A nanobody against an Acrocarpospora mRNA interferase

The starting nanobody covers a surface of this mRNA interferase built from two helical stretches and the loops and strand beside them. Acidic and other polar side chains lie there next to a hydrophobic patch.

Target sequence: MKVQQGEIWFTNLGDPIGTEQGSERPTVIISSDDFNRISRDLVIVVPLTTRDRGWESHIPVSLDQTRLRKPSWAMVQQVRSVSIERFRFPMGRVSNEMVDQIVSMLGRLL

Starting nanobody: QVQLVESGGGLVQPGGSLRLSCVASGFINSFYSMNWFRQAPGKEREFVAGVLRLDNLIYYADSVKGRFTVSRDDAKNTVYLQMNSLKPEDTGVYYCKREHAFRNYGLWGQGTQVTVSS

In silico complex, binder last:
Amino acid sequence: MKVQQGEIWFTNLGDPIGTEQGSERPTVIISSDDFNRISRDLVIVVPLTTRDRGWESHIPVSLDQTRLRKPSWAMVQQVRSVSIERFRFPMGRVSNEMVDQIVSMLGRLL
Amino acid sequence: QVQLVESGGGLVQPGGSLRLSCVASGFINSFYSMNWFRQAPGKEREFVAGVLRLDNLIYYADSVKGRFTVSRDDAKNTVYLQMNSLKPEDTGVYYCKREHAFRNYGLWGQGTQVTVSS
Repeated sequence: MKVQQGEIWFTNLGDPIGTEQGSERPTVIISSDDFNRISRDLVIVVPLTTRDRGWESHIPVSLDQTRLRKPSWAMVQQVRSVSIERFRFPMGRVSNEMVDQIVSMLGRLL
Repeated sequence: QVQLVESGGGLVQPGGSLRLSCVASGFINSFYSMNWFRQAPGKEREFVAGVLRLDNLIYYADSVKGRFTVSRDDAKNTVYLQMNSLKPEDTGVYYCKREHAFRNYGLWGQGTQVTVSS
């Protein structure tokens, strides 16, 4: 497994069957490194958006250590699993603190 | 709070077998992985084997595949590592690690020594 928690990948979220409209966008890996190692292919991600909708479940992402070009928000309520084969190219990573914020928000939604 | 205690290590001849246990005290839910790591003198810790409890997915490092088997007893909060056909290069301190599916700050046990020598 070549990916780590906190990495940002430009990701094809479209359904491979063709009707899912997940568009191509950055995603943040939030599954832990041991989870990713054991699962091998499947990781859990949260997609990013450049639209500030003001929703509490959208967490602003610091651009430090990233290749993001615009202010971005993690859309925690749109958490999903994806195969790492959906990843196109890396875009840096978020801090451990940012991952903790995303995971904590996910816990509040559950 | 949760603590992990490894046991079952010892001195064994090449080709021998040992069974390690890792007992977790306190509550563990299905969102945790349980992992075995080992550290030889002068080297970094390396992954040996792990299990995702929820799906019972098990993964082995290539160096131990076919020789080591992970099993568990959920009623006792225990994970086992059956080590067969032991080699001198398996020598090291074996650590149990618990890690949440979403948090990288895993909980480590204190380790148990395994020594394989003639």

Both chains are numbered sequentially, without an antibody numbering scheme. All structures and outcomes here are computed, and none has been confirmed by experiment.

At the outset, the binder's CDR3 lies across target residues S32, D33 and D34 and reaches the hydrophobic patch, while CDR2 meets target F35, R37, I38 and R40. Each candidate is compared with the parent sequence, the best design up to that point. Replacements always refer to the binder.

Candidate 1. K97W is predicted to be severely damaging. K97, at the base of CDR3, forms a salt bridge with target D34. Tryptophan is bulky and uncharged, so it cannot supply that pairing, and the complex no longer takes a reliable arrangement.

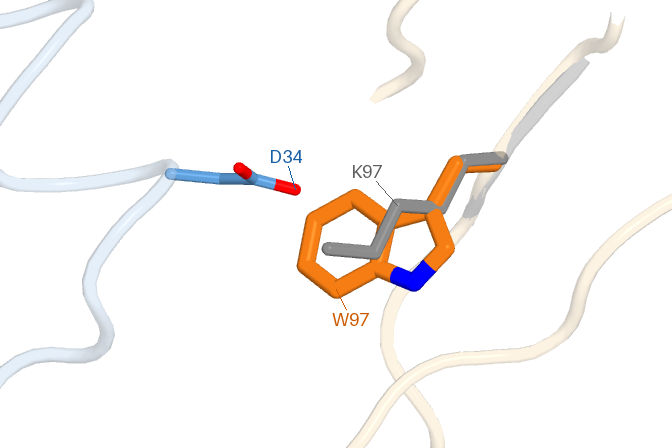
K97W near target D34, overlaid on the parent pose, with the old side chain gray, the new one orange and target residues blue. Here and below, any dashes link polar atoms that lie close in one sampled model; the text follows the consensus of the predictions, so the two can differ.

Candidate 2. N29S, in CDR1, is computed to be unfavorable. Neither side chain makes lasting contact with the target. Binder F102 loses its contact with target L106, which may reflect an indirect change in how the loops sit.

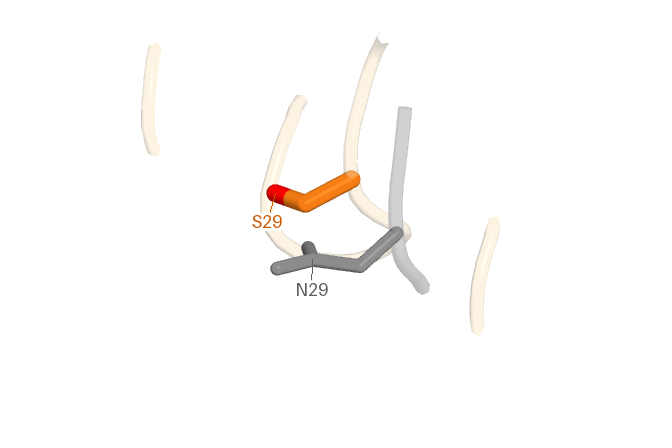
N29S, with no target residue near enough to draw.

Candidate 3. With K97N, predicted affinity decreases sharply. Asparagine is small and polar, yet the binding mode becomes uncertain, as it does with tryptophan. Both lack the positive charge, suggesting that this pose depends on the salt bridge to target D34.

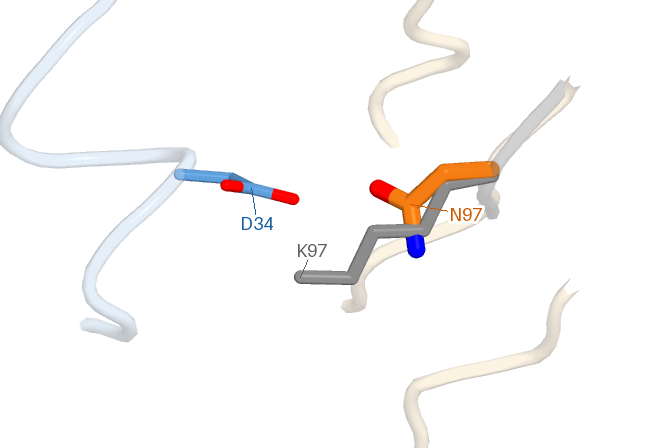
K97N near target D34, overlaid on the parent pose.

Candidate 4. S33R/Y59F/F102W is predicted to be strongly deleterious. Arginine replaces a small CDR1 residue that grazes target D34 and I38, and Y59F removes the hydroxyl that probably makes the hydrogen bond to target R40. F102W enlarges a ring nestled among target I30, S31, I44, V103 and L106. No dependable pose emerges, and the three effects cannot be separated.

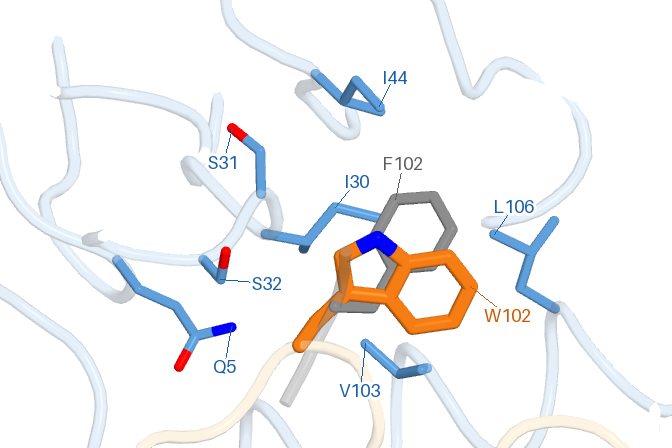
F102W with target Q5, I30, S31, S32, I44, V103 and L106.

Candidate 5. R103Y is computed to be highly unfavorable. In CDR3, R103 forms a salt bridge with target D100 and rests against target V103. Tyrosine offers nonpolar surface but no charge, and the loss of that ion pair plausibly explains why the binder's placement becomes uncertain.

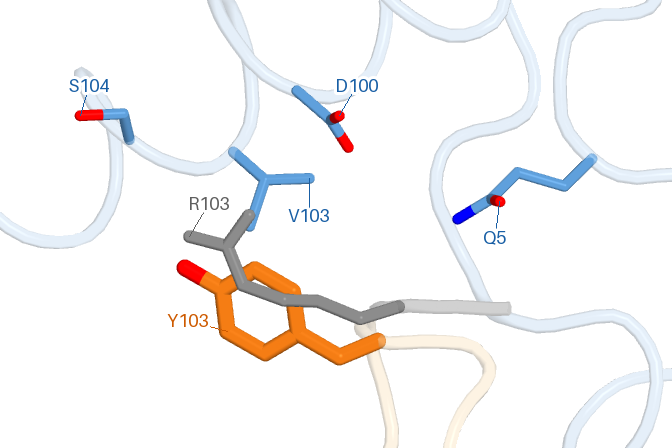
R103Y with target Q5, D100, V103 and S104.

Candidate 6. For A101N/N104S, predicted affinity decreases steeply. The backbone of A101 hydrogen-bonds to target S32, and N104 hydrogen-bonds to target Q5 and D33. Serine may be too short for those partners, or asparagine too polar for its site near target F35. With no reliable complex, either remains possible.

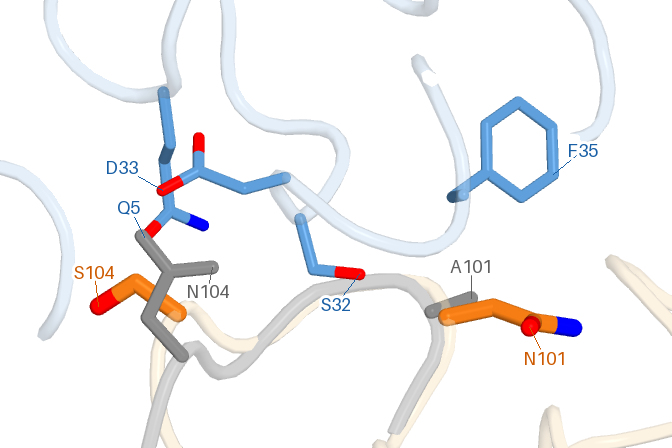
A101N/N104S with target Q5, S32, D33 and F35, overlaid on the parent pose.

Candidate 7. N29S/L57I/A101V is predicted to be advantageous. S29 stays clear of the target, and I57 in CDR2 only brushes target I38, as leucine does. V101 keeps the backbone-to-backbone hydrogen bond with target S32 and adds nonpolar contact with target F35. Since N29S alone is unfavorable, the valine is a plausible source of the gain, though it is not tested separately. This candidate becomes the parent sequence.

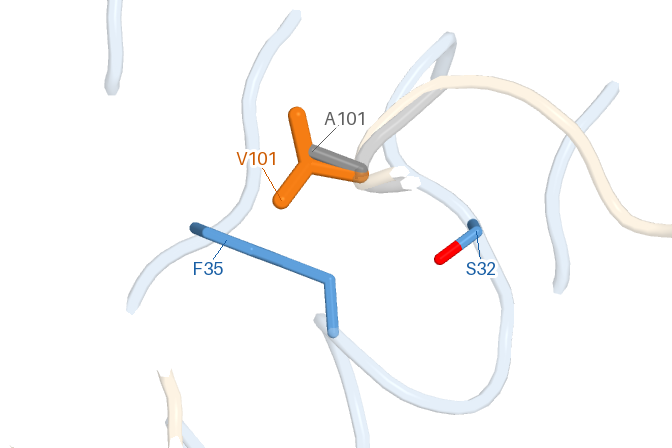
A101V with target S32 and F35.

Candidate 8. E99Q/N104P is predicted to be very damaging. E99 in CDR3 hydrogen-bonds to target S32 and the D34 backbone, despite sitting near the negative charge of D34. Glutamine removes that repulsion, but proline removes the amide through which N104 bonds to target D33 and also constrains the loop. The pair yields no trustworthy pose.

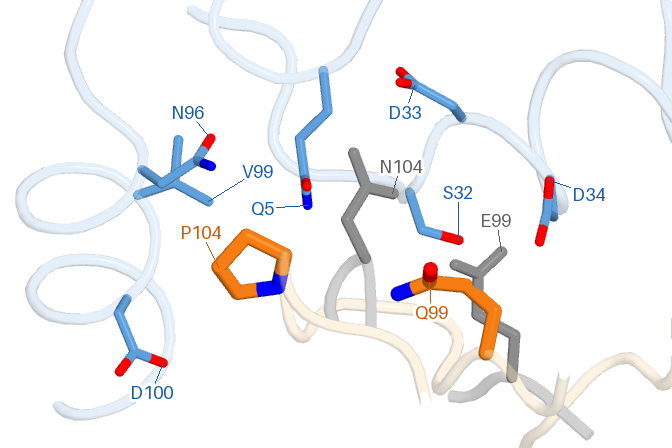
E99Q/N104P with target Q5, S32, D33, D34, N96, V99 and D100.

Candidate 9. I57F/Y59W/R103H is computed to be strongly unfavorable. Larger rings enter CDR2 where it faces target R37, I38 and R40, while the shorter, mostly neutral histidine is a poor partner for target D100. The binder finds no settled position. The result echoes R103Y, although crowding in CDR2 could contribute.

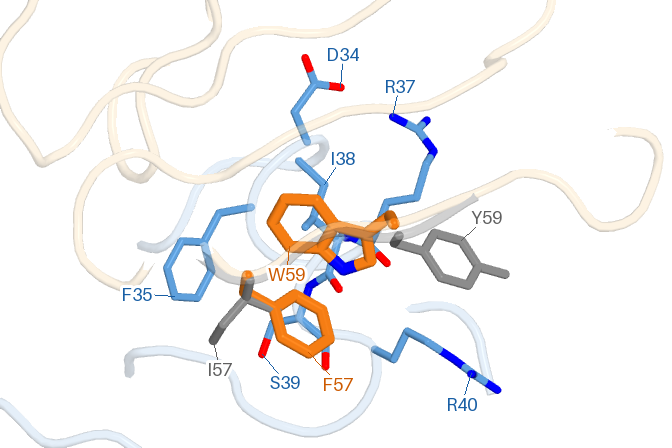
I57F/Y59W with target D34, F35, R37, I38, S39 and R40, overlaid on the parent pose.

Candidate 10. L52V/N104P is predicted to be severely deleterious. Valine shortens a CDR2 side chain that touches target F35 and I38, and proline again displaces the asparagine beside target Q5, S32 and D33. The modelled complex is unreliable, and either change could be responsible.

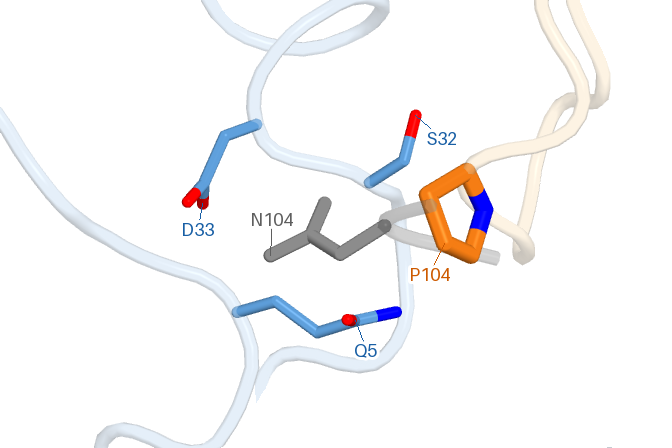
N104P with target Q5, S32 and D33.

Candidate 11. With L52V alone, predicted affinity decreases greatly. Even with N104 intact, no clear binding mode remains. In the parent's arrangement, the reach of leucine toward target F35 and I38 seems to be needed.

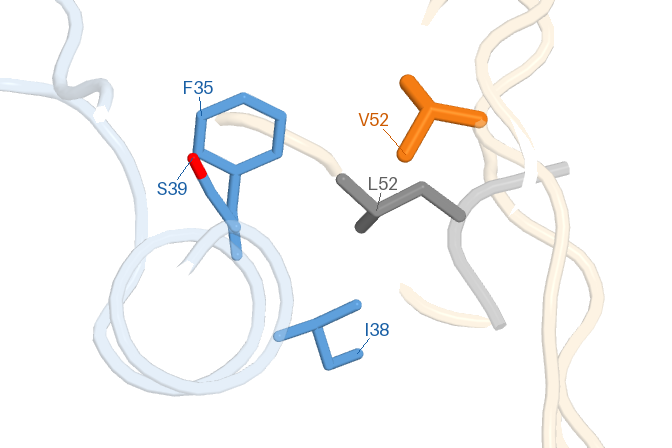
L52V with target F35, I38 and S39.

Candidate 12. L52V/E99Q is predicted to be strongly beneficial. The binder shifts on the target. Q99 leaves target S32 and D34 to lie against F35 and I38, while V52 retains contact with F35. In CDR1, F31 now reaches target L106, G107 and L110. Binder N35 lets go of target D34, and framework residue F47 leaves target R37.

Because L52V alone is damaging, E99Q makes the difference in this background, though whether it needs the valine is untested. A neutral side chain probably escapes repulsion from target D34 and sits more easily against hydrophobic residues. Both replacements pass into the parent sequence.

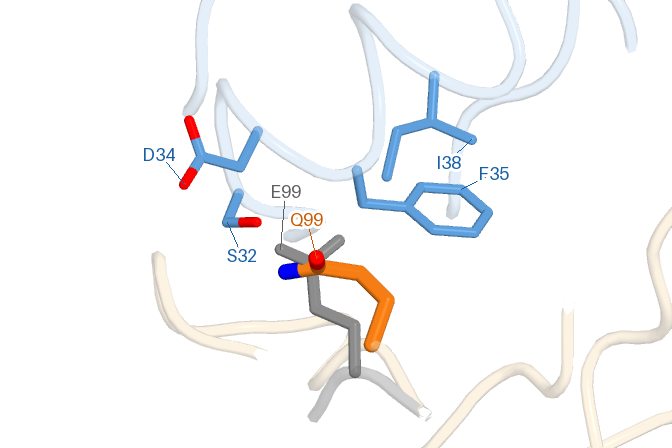
E99Q with target S32, D34, F35 and I38, with the earlier binder overlaid on the new pose.

Candidate 13. Q99Y/V101L/N104Q is computed to be markedly unfavorable. Y99 touches target D34 as well as F35 and I38. L101 keeps its backbone bonding to target S32 but loses the valine's contacts with F35 and I44, and Q104 bonds to target Q5 and D33 in place of S32 and D34. The salt bridge from K97 to target D34 returns, with K97 also close to the like-charged target R37. Binder F31 loses target L106 and G107, and binder S33 loses target F35. The larger side chains together appear to push the interface back toward its earlier arrangement.

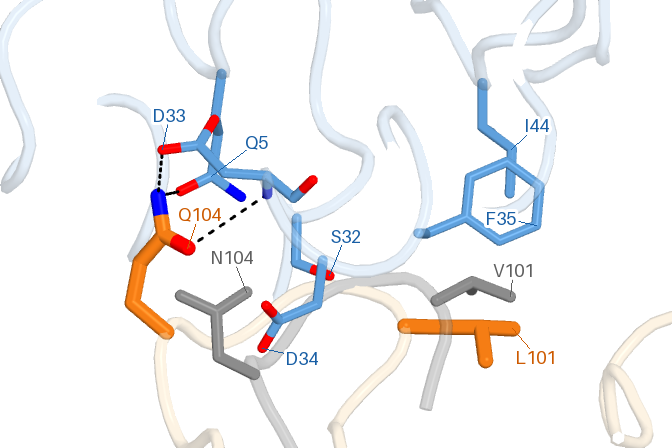
V101L/N104Q with target Q5, S32, D33, D34, F35 and I44.

Candidate 14. With R53I, in CDR2, predicted affinity increases. Neither arginine nor isoleucine holds a contact with the target, but the neighboring L54 moves from target V79 to I44. The branched side chain may reshape the loop, although the contacts do not establish a cause. R53I joins the parent sequence.

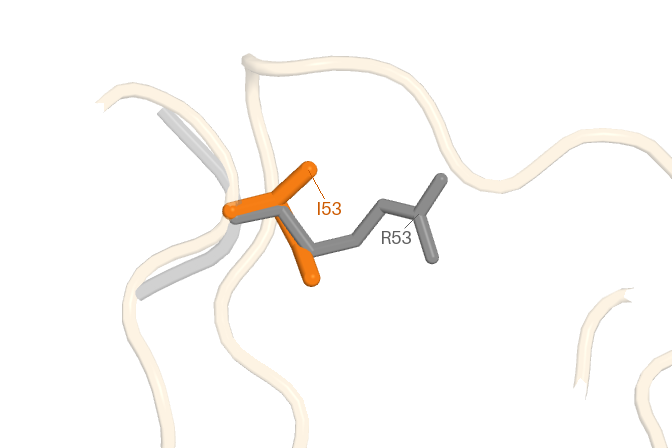
R53I, with no target residue near enough to draw.

Candidate 15. L54I/Q99V is predicted to be highly damaging. I54 fails to keep the leucine's contact with target I44, and V99 touches target D34 and F35 but no longer I38. As in candidate 13, K97 pairs with target D34 again, while binder F31 and S33 lose the same nonpolar contacts. Both candidates replace Q99, hinting that glutamine supports the shifted pose, though neither isolates it.

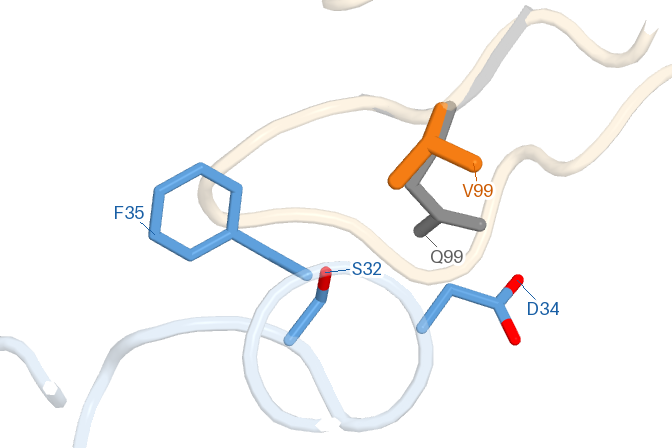
Q99V with target S32, D34 and F35, with the earlier binder overlaid on the new pose.

Candidate 16. Y59W/N104Y is predicted to be strongly deleterious. W59 keeps the tyrosine's contacts with target F35, S39 and L42 and adds a hydrogen bond to the S39 backbone. Y104 lies against target D33 and D34 but gives up the asparagine's hydrogen bonds to S32 and the D34 backbone. Binder L54 also loses target I44. These losses seem to outweigh the added bond.

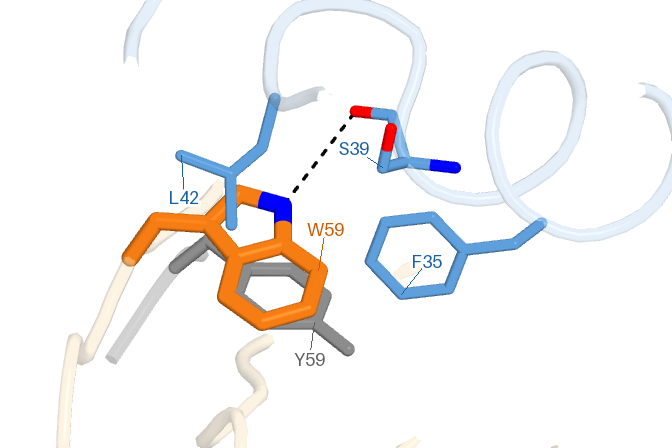
Y59W with target F35, S39 and L42.

The best design is candidate 14, which carries N29S/L52V/R53I/L57I/E99Q/A101V. It is predicted to bind far better than the starting nanobody, and its interface is modelled with confidence.

Final nanobody: QVQLVESGGGLVQPGGSLRLSCVASGFISSFYSMNWFRQAPGKEREFVAGVVILDNIIYYADSVKGRFTVSRDDAKNTVYLQMNSLKPEDTGVYYCKRQHVFRNYGLWGQGTQVTVSS

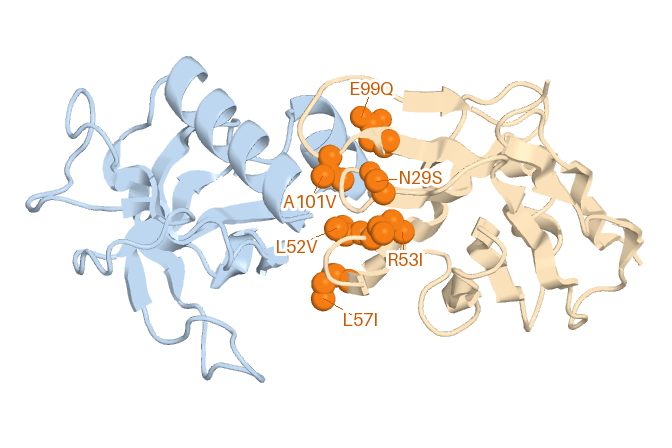
The whole final complex, with the target pale blue, the binder pale orange and the side chains that differ from the start as orange spheres.

On this target, the predictions favor broad coverage of the hydrophobic surface. Target F35 is central, surrounded by binder S33, V52, Y59, Q99 and V101, while framework residues F37 and F47 meet target I38. Phenylalanine suits binder position 102, against target I30, I44, V103 and L106, and position 31, against target L106, G107 and L110. Binder L54 and I57 extend the nonpolar contact to target I44 and L42.

At the polar edge, the predictions favor arginine at binder position 103 for target D100, asparagine at 104 for target S32 and the D34 backbone, and a CDR3 backbone placed to bond with target Q5 and S32. Binder D55 adds hydrogen bonds to target S81. Position 99 does best as neutral glutamine, paired with valine at 52.

The changes to avoid, by these predictions, are removing the charge at 103, replacing N104, and combining larger side chains at 99, 101 and 104, although the last two are seen only alongside other replacements. Some preferences depend on the pose: K97 and L52 appear necessary in the earlier arrangement, yet the final design has valine at 52 and no salt bridge from K97.